The target was a DUF2285 domain-containing protein from Sandaracinobacter neustonicus.

Target sequence: MVESSPVTLDEPPAAEAITAYDHAHLTLYLQLLDFAQCGGDWQQGVREIFEADPTIDPERSRHVYEAHLARARWISEKGYRGLVSGS

Starting nanobody, numbered sequentially along the chain: EVQLLESGGGLVQAGDSLRLSCAASGRTFSLVASGWFRQAPGKEREFVAAINLTGGSTYYADSVKGRFTISRDNAKNTVYLQMNSLKPEDTAIYYCAAITLEGIIDNFGGPRPEYWGQGTQVTVSS

This is the structural model for those sequences.
Amino acid sequence: MVESSPVTLDEPPAAEAITAYDHAHLTLYLQLLDFAQCGGDWQQGVREIFEADPTIDPERSRHVYEAHLARARWISEKGYRGLVSGS
Amino acid sequence: EVQLLESGGGLVQAGDSLRLSCAASGRTFSLVASGWFRQAPGKEREFVAAINLTGGSTYYADSVKGRFTISRDNAKNTVYLQMNSLKPEDTAIYYCAAITLEGIIDNFGGPRPEYWGQGTQVTVSS
């Protein structure tokens, strides 16, 4: 059985709906949300969550971290609004 | 799977305060939002307050703004509802509810609470 990890782009696709990319990166999003909530900085996040060296290309690494965290936060906000509206 | 357990309800006088707790157990890592609902006898369940567990933003029903505060303690996997200046109209069973990131993703942006607690009674006498 051959299994591959999902490809991680520099940015998640920009869409107002949940995408196939989002489905494939659920674990990544959960890790980012938990990590940011605990006050972790982007360099640690790149190292620990993206398993990359943030010193090699720091501008790109920071962008990748921030773009995925922003997407994860946007998805979680949809859930928060569901509580408000889905009584 | 996630289990929610409410506590802290009771009988109090108008003007008193109570703090409700909602303890989550199970796969709590995936929770992204939580809130409180209440149901008075003969009435439909109504929204009270919500908190985004990832960003900390909060929202309140108009009837409780300025009196109730929702908060959370991530280390304890617990969400609180501080209820001040209680009125007889606040009498109800209070339910905790929660949503996971998986639930949002699987429901394509139309999520509703996936998990509910058993409820805790709050009775405010005049």

All structures and binding effects here were model predictions, and experiments might show otherwise.

## Design 1: N52S, I99H

The starting nanobody served as the template, meaning the best design so far. N52S changed a CDR2 asparagine that hydrogen-bonded to target Glu77 and packed on Tyr80, and I99H changed a CDR3 isoleucine lying against target Gly79 and Leu83. Judged against the template, the pair conferred greatly diminished predicted binding. No reliable complex emerged. Serine may have been too short to reach the target glutamate, or histidine too polar for a hydrophobic contact.

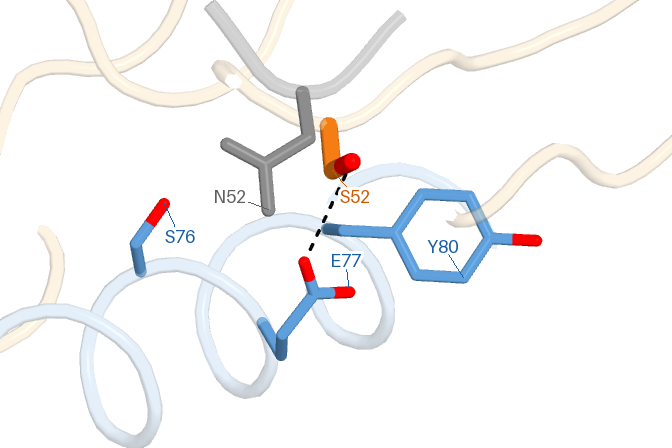
N52S beside target Ser76, Glu77 and Tyr80, with the old side chain gray, the new one orange and target residues blue. Throughout, dashed lines are the polar contacts of just the one model drawn; the discussion ignores those that don't recur across predictions.

## Design 2: T54Q, I99P, I105G

Binder Thr54 in CDR2 touched target Leu33 and hydrogen-bonded to Ser76. In CDR3, Ile99 met target Gly79 and Leu83, and Ile105 met target Ile18, His23 and Leu26. The variant was predicted to be strongly affinity-lowering, and its position on the target was unresolved. Proline and glycine could each have cost packing and altered the loop backbone, although no mutation was isolated.

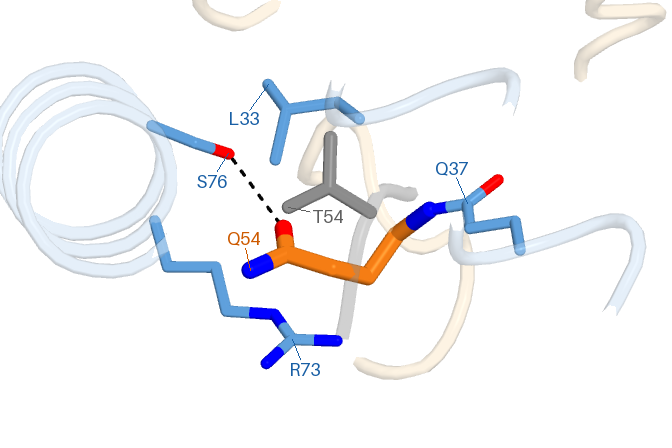
T54Q with target Leu33, Gln37, Arg73 and Ser76.

## Design 3: V32I, I105F, P111G

Binder Val32 in CDR1 rested on target Ser76, Ile105 contacted target Ile18, His23 and Leu26, and Pro111 in CDR3 grazed target Lys78, Gly79 and Gly82. Compared with the template, these mutations produced much looser modelled binding, with no dependable pose. The larger side chains may have crowded the interface, or glycine may have loosened CDR3.

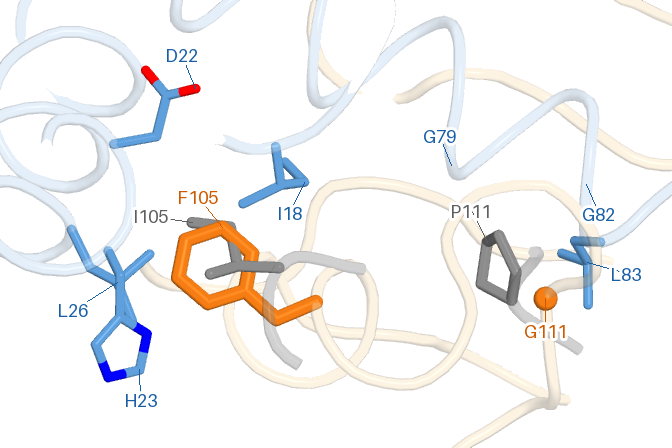
I105F and P111G with target Ile18, Asp22, His23, Leu26, Gly79, Gly82 and Leu83.

## Design 4: V32L, L53I, I105L

Binder Val32 packed on target Ser76, Leu53 in CDR2 made a backbone hydrogen bond to target Gln37, and Ile105 lay against target Ile18, His23 and Leu26. The computed change in binding was a large decrease, and the binder could not be placed with confidence. All three mutations preserved hydrophobicity, which suggested a problem of shape. Enlargement of binder Val32, shared with Design 3, was one possible cause.

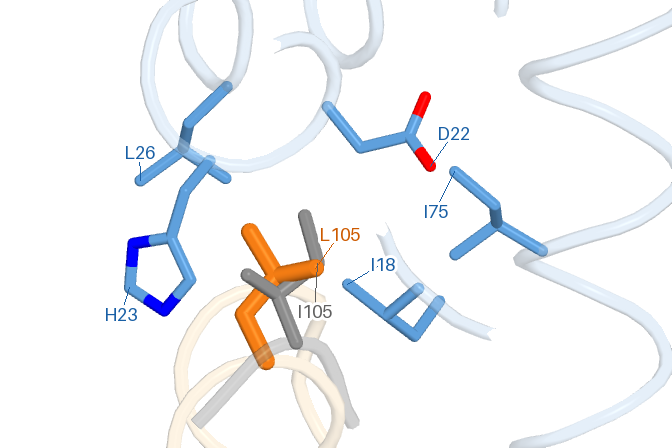
I105L with target Ile18, Asp22, His23, Leu26 and Ile75.

## Design 5: T54L, F108S

Binder Thr54 contacted target Leu33 and hydrogen-bonded to Ser76, while Phe108 in CDR3 only brushed target Ile18 and His23. Per the model, the pair probably lowered affinity. Binder Leu54 still met target Leu33 but no longer engaged Ser76, and binder Ser108 made no lasting contact. Either loss could have contributed.

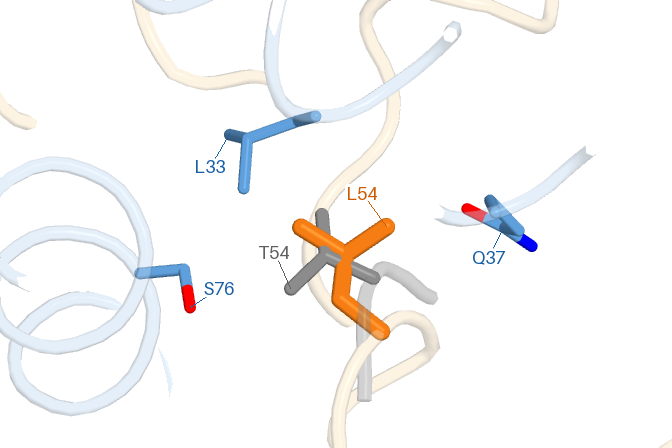
T54L with target Leu33, Gln37 and Ser76.

## Design 6: S30N, L101E, I105Y

Binder Ser30 in CDR1 touched target Leu30. Leu101 in CDR3 sat among target Leu26, Tyr29, Leu30 and Ile75, and binder Ile105 met target Ile18, His23 and Leu26. The model indicated that these mutations likely diminished binding severely, and it gave no trustworthy complex. L101E was the chemical suspect, since burying a carboxylate among nonpolar side chains is costly.

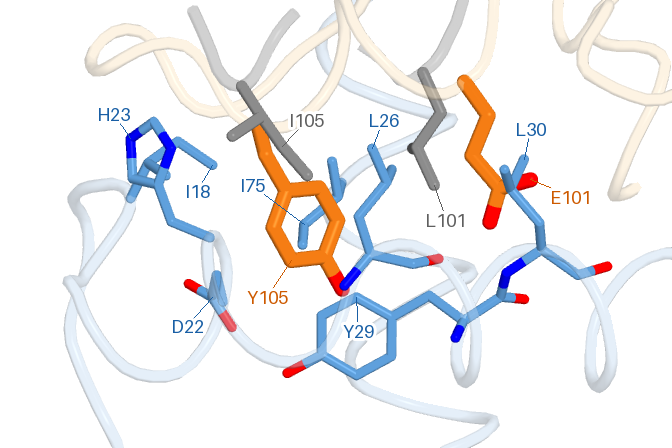
I105Y and L101E, laid onto the earlier design's pose, with target Ile18, Asp22, His23, Leu26, Tyr29, Leu30 and Ile75.

## Design 7: I51F, L101V, G109Y

Binder Ile51 in CDR2 skimmed target Tyr80, Leu101 packed on target Leu26, Tyr29, Leu30 and Ile75, and Gly109 in CDR3 lightly touched target Ile18 and Lys78. Against the template, the set conferred diminished predicted binding.

Binder Val101 reached only target Leu26 and Leu30, and both new aromatic residues stayed peripheral. Binder Lys76 gained a salt bridge to target Asp34, and Phe108 gained packing on target Ala17. However, the binder lost its Val32 contact with target Ser76, its Asn52 bond to target Glu77 and its Tyr59 packing on target Tyr80. Valine may have been too short to fill the hydrophobic site.

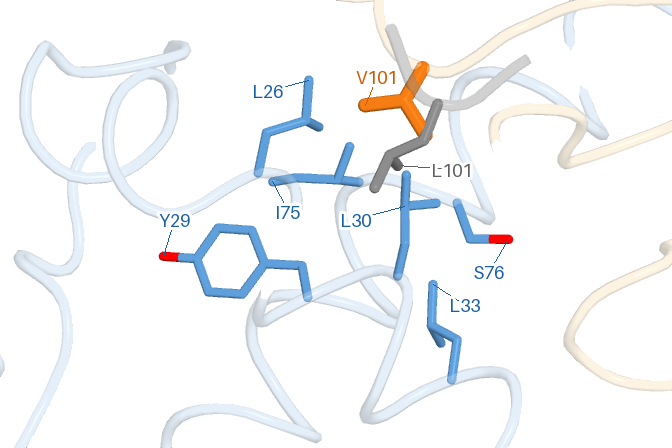
L101V with target Leu26, Tyr29, Leu30, Leu33, Ile75 and Ser76.

## Design 8: N52F, F108N

Binder Asn52 bonded to target Glu77 and packed on Tyr80, whereas binder Phe108 had marginal contact with target Ile18 and His23. The variant was predicted to be sharply affinity-lowering and had no well-defined pose. N52F seemed the likelier cause, because phenylalanine adds bulk and cannot replace the amide's hydrogen bond.

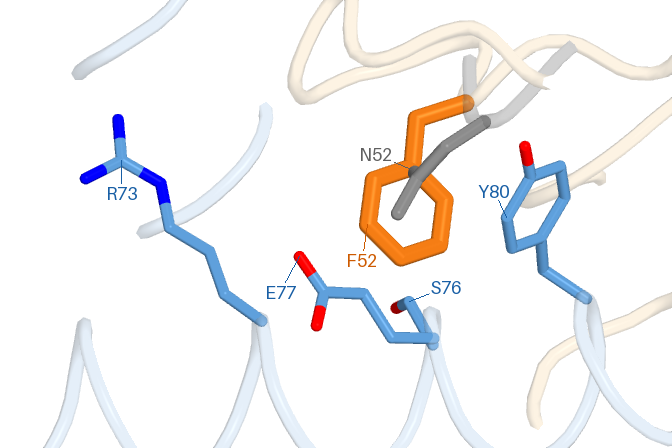
N52F with target Arg73, Ser76, Glu77 and Tyr80.

## Design 9: Y59L, I105E, F108S

Binder Tyr59 in CDR2 packed on target Tyr80 and Val84 and made a backbone hydrogen bond to that tyrosine. Binder Ile105 met target Ile18, His23 and Leu26, and Phe108 grazed the first two. Relative to the template, the mutations produced far looser modelled binding, leaving the complex unresolved. Removing an aromatic ring or placing a charge on a largely nonpolar patch could each have been responsible.

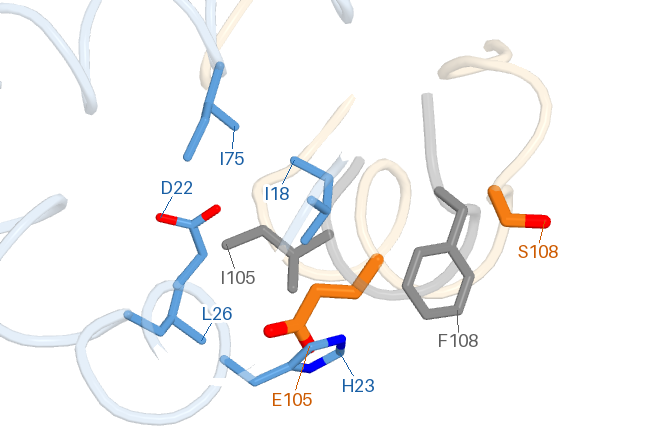
I105E and F108S, laid onto the earlier design's pose, with target Ile18, Asp22, His23, Leu26 and Ile75.

## Design 10: A33V

Binder Ala33 in CDR1 lay against target Tyr80 and Leu83. The computed change in binding was an increase, and A33V was carried into the template.

Binder Val33 packed on target Gly79 and Tyr80. Its extra methyl groups probably filled space beside the glycine, where the target helix has no side chain. Binder Ser57 gained a hydrogen bond to target Glu77, Leu101 reached target Ser76, and Phe108 reached target Ala17. In exchange, binder Thr58 and Tyr59 lost their backbone bonds to target Tyr80, and Ile99 left target Gly79.

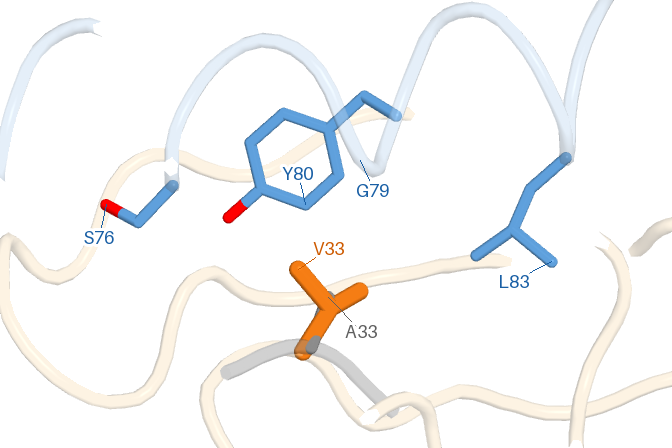
A33V with target Ser76, Gly79, Tyr80 and Leu83.

## Design 11: P111G

In this template, binder Pro111 packed on target Gly79 and Gly82. According to the model, P111G probably lowered affinity. The glycine only skimmed those residues and target Leu83. Binder Leu53 gained a backbone bond to target Gln37, but Leu101 lost target Ser76 and Phe108 lost target Ala17 and Ile18. The proline may have supported CDR3 packing in this version of the loop.

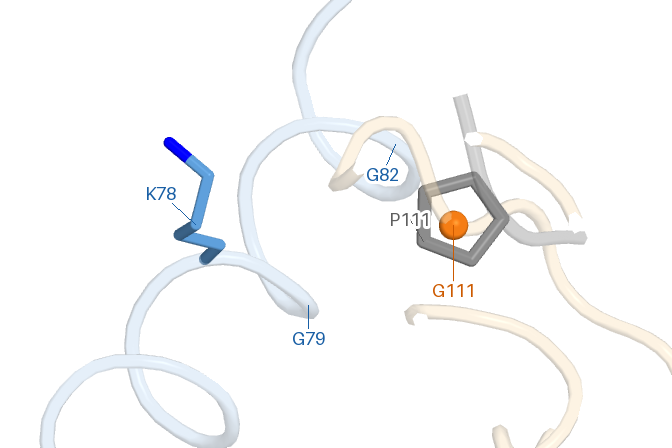
P111G with target Lys78, Gly79 and Gly82.

## Design 12: I104V

Binder Ile104 in CDR3 contacted target Ile75, Ser76 and Gly79. From the model's estimate, I104V likely had little effect on binding, and the template was retained. Valine kept target Ile75 and Gly79 and traded Ser76 for Lys78, while binder Asn52 gained a bond to the target Ser76 backbone. A smaller branched side chain apparently covered this site adequately.

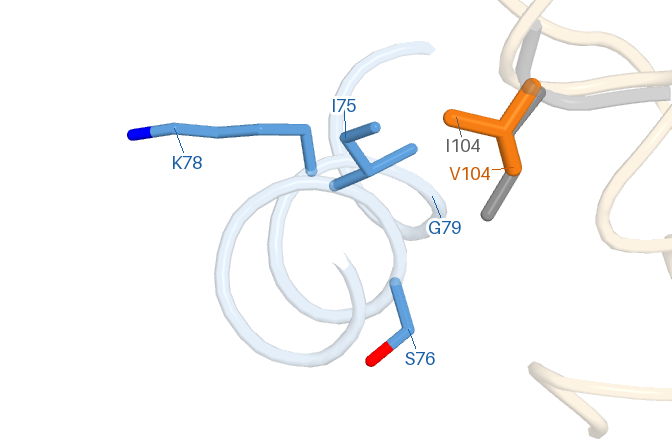
I104V with target Ile75, Ser76, Lys78 and Gly79.

## Design 13: S57F

Binder Ser57 in CDR2 hydrogen-bonded to target Glu77 and met Tyr80 through packing and a backbone bond. Judged against the template, S57F conferred greatly diminished predicted binding. Phenylalanine kept the packing but neither bond. Binder Asn52 also lost target Glu77, Val33 lost target Gly79, and Leu101 lost target Ser76. The bulky ring probably disturbed the polar contacts and shifted neighboring loops.

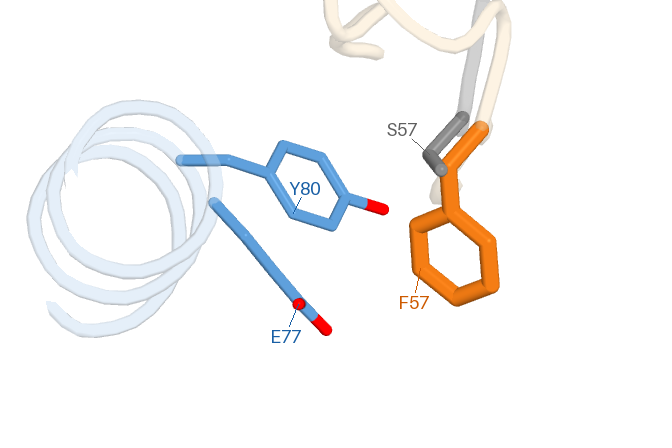
S57F with target Glu77 and Tyr80.

## Design 14: L101E

Binder Leu101 was surrounded by target Leu26, Tyr29, Leu30, Leu33, Ile75 and Ser76. The variant was predicted to be strongly affinity-lowering, and no credible pose remained. This single mutation supported the suspicion from Design 6: the site probably could not accommodate a charge stripped of its water.

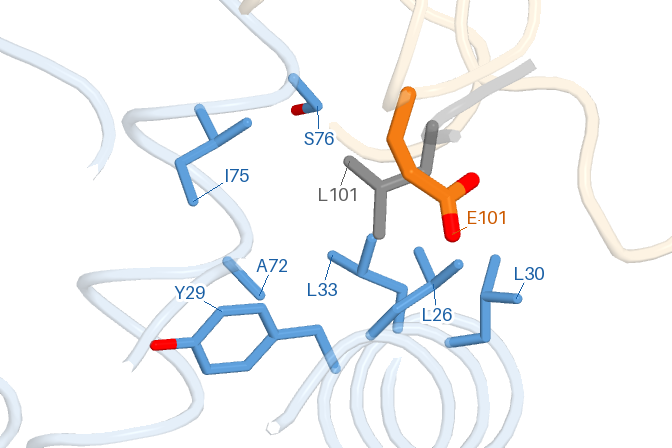
L101E, laid onto the earlier design's pose, with target Leu26, Tyr29, Leu30, Leu33, Ala72, Ile75 and Ser76.

## Design 15: I51F, N52K

Binder Ile51 grazed target Tyr80, while Asn52 packed on that ring and hydrogen-bonded to target Ser76 and Glu77. Compared with the template, the pair produced much looser modelled binding and no settled complex. Design 7 had kept a pose with I51F, which pointed tentatively to N52K. Although opposite in charge to target Glu77, lysine may have been too long to replace asparagine.

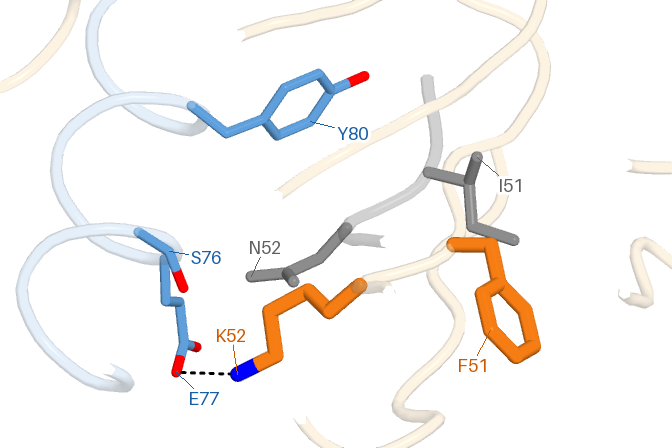
N52K and I51F with target Ser76, Glu77 and Tyr80.

## Design 16: S34A, T54I

Binder Ser34 in CDR1 had no persistent target contact, and Thr54 now packed only on target Leu33. The computed change in binding was an increase, and both mutations entered the template.

Binder Ala34 lightly touched target Leu83, and Ile54 packed on target Leu33 and Ser76. Binder Asn52 gained a bond to the target Ser76 backbone, while Leu101 lost contact with that serine. Isoleucine, unlike the leucine of Design 5, preserves threonine's branching near the backbone and may have fitted better, although S34A could also have contributed.

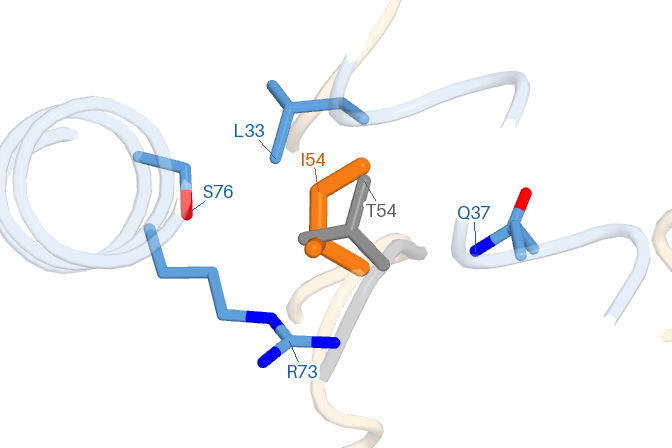
T54I with target Leu33, Gln37, Arg73 and Ser76.

## Design 17: S30I, I105L

Binder Ser30 only brushed target Leu30, and Ile105 packed on target Ile18, His23 and Ile75. Per the model, the pair probably boosted affinity, and it was carried forward.

Binder Ile30 remained marginal. Leu105 kept the earlier contacts, added target Asp22 and Leu26, and formed a backbone hydrogen bond to target His23, making it the likelier contributor. The opposite result with I105L in Design 4 presumably reflected the accompanying mutations or the earlier template.

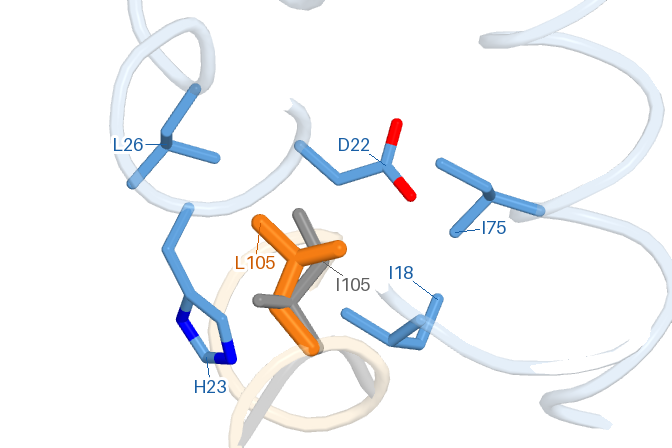
I105L with target Ile18, Asp22, His23, Leu26 and Ile75.

## Design 18: F108L, G110P, R112S

Binder Phe108 now packed on target Glu16, Ala17, Ile18, Trp74 and Lys78. Further along CDR3, Gly110 skimmed target Gly82, and Arg112 had no stable contact. The model suggested that these mutations likely diminished binding. Binder Pro110 packed on target Gly82, but neither Leu108 nor Ser112 held a contact. Lost aromatic packing may have contributed, as may proline's restriction of the loop backbone.

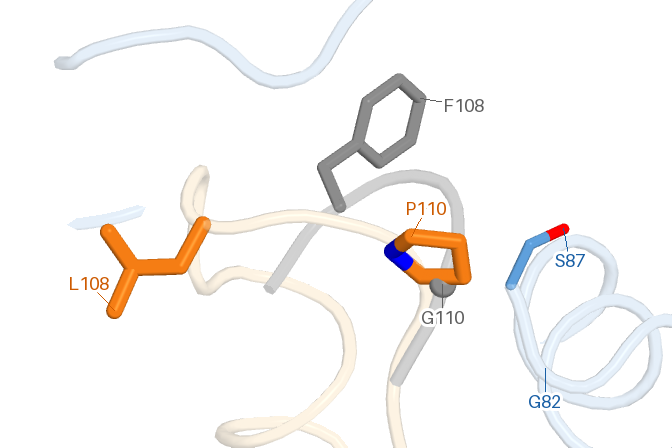
F108L and G110P, with the old binder laid onto the new pose, alongside target Gly82 and Ser87.

## Design 19: F108N, P111G, R112I

Binder Phe108 covered target Glu16, Ala17, Ile18, Trp74 and Lys78, Pro111 rested on target Gly79, and Arg112 made no steady contact. Judged against the template, the set conferred improved predicted binding, and all three mutations were kept.

Binder Asn108 only grazed target Ile18 and Lys78, Gly111 grazed target Gly79, Gly82 and Leu83, and Ile112 stayed clear. Elsewhere, binder Phe47 gained packing on target Ser87, while Ser57 packed on target Tyr80 and Thr58 made a backbone bond to it. Binder Asn52 lost its bond to the target Ser76 backbone.

Contacts at the mutated positions did not explain the gain, and the altered loop may have let the binder settle differently. The result implied that binder Phe108 was dispensable and that the effect of P111G depended on context.

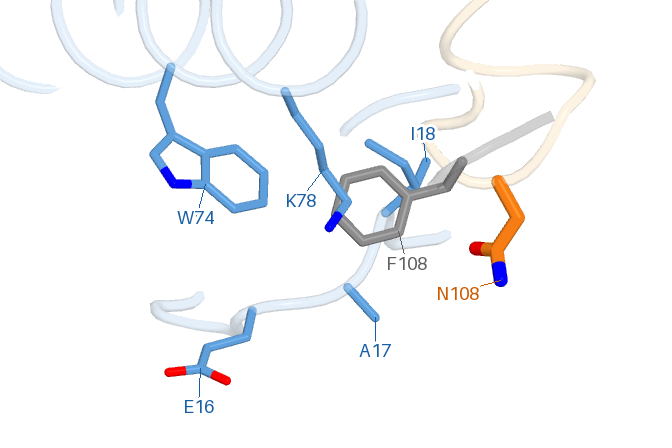
F108N with target Glu16, Ala17, Ile18, Trp74 and Lys78.

## Final design

Design 19 was the best overall, with a confidently modelled interface and far better predicted binding than the start. It carried S30I, A33V, S34A, T54I, I105L, F108N, P111G and R112I.

Final sequence: EVQLLESGGGLVQAGDSLRLSCAASGRTFILVVAGWFRQAPGKEREFVAAINLIGGSTYYADSVKGRFTISRDNAKNTVYLQMNSLKPEDTAIYYCAAITLEGILDNNGGGIPEYWGQGTQVTVSS

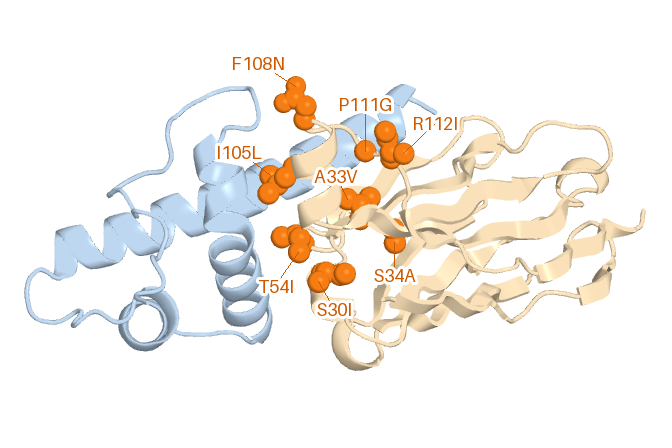
The final complex, with the target pale blue, the binder pale orange and side chains that differ from the start as orange spheres.

## What the predictions favored

The predictions favored aliphatic CDR3 side chains against the target's mostly helical, nonpolar surface. Binder Leu101 occupied the site formed by target Leu26, Tyr29, Leu30, Leu33 and Ile75, and Leu105 extended the packing to target Ile18 and His23. Binder position 104 accepted isoleucine or valine against target Ile75 and Gly79, while Ile99, Pro113 and framework Phe37 covered target Leu83.

Around target Ser76, Glu77 and Tyr80, the predictions favored compact residues: valine at binder positions 32 and 33, isoleucine at 54, and polar Asn52 and Ser57. Backbone hydrogen bonds from binder Thr58 and Tyr59 to target Tyr80 completed this region.

The clearest changes to avoid were a negative charge at binder position 101 and a bulky aromatic at 57. Designs that replaced binder Asn52 or Ile99, enlarged Val32, shortened Leu101, or put glycine, glutamate or an aromatic at 105 also had weaker predicted binding, although those mutations were never tested alone.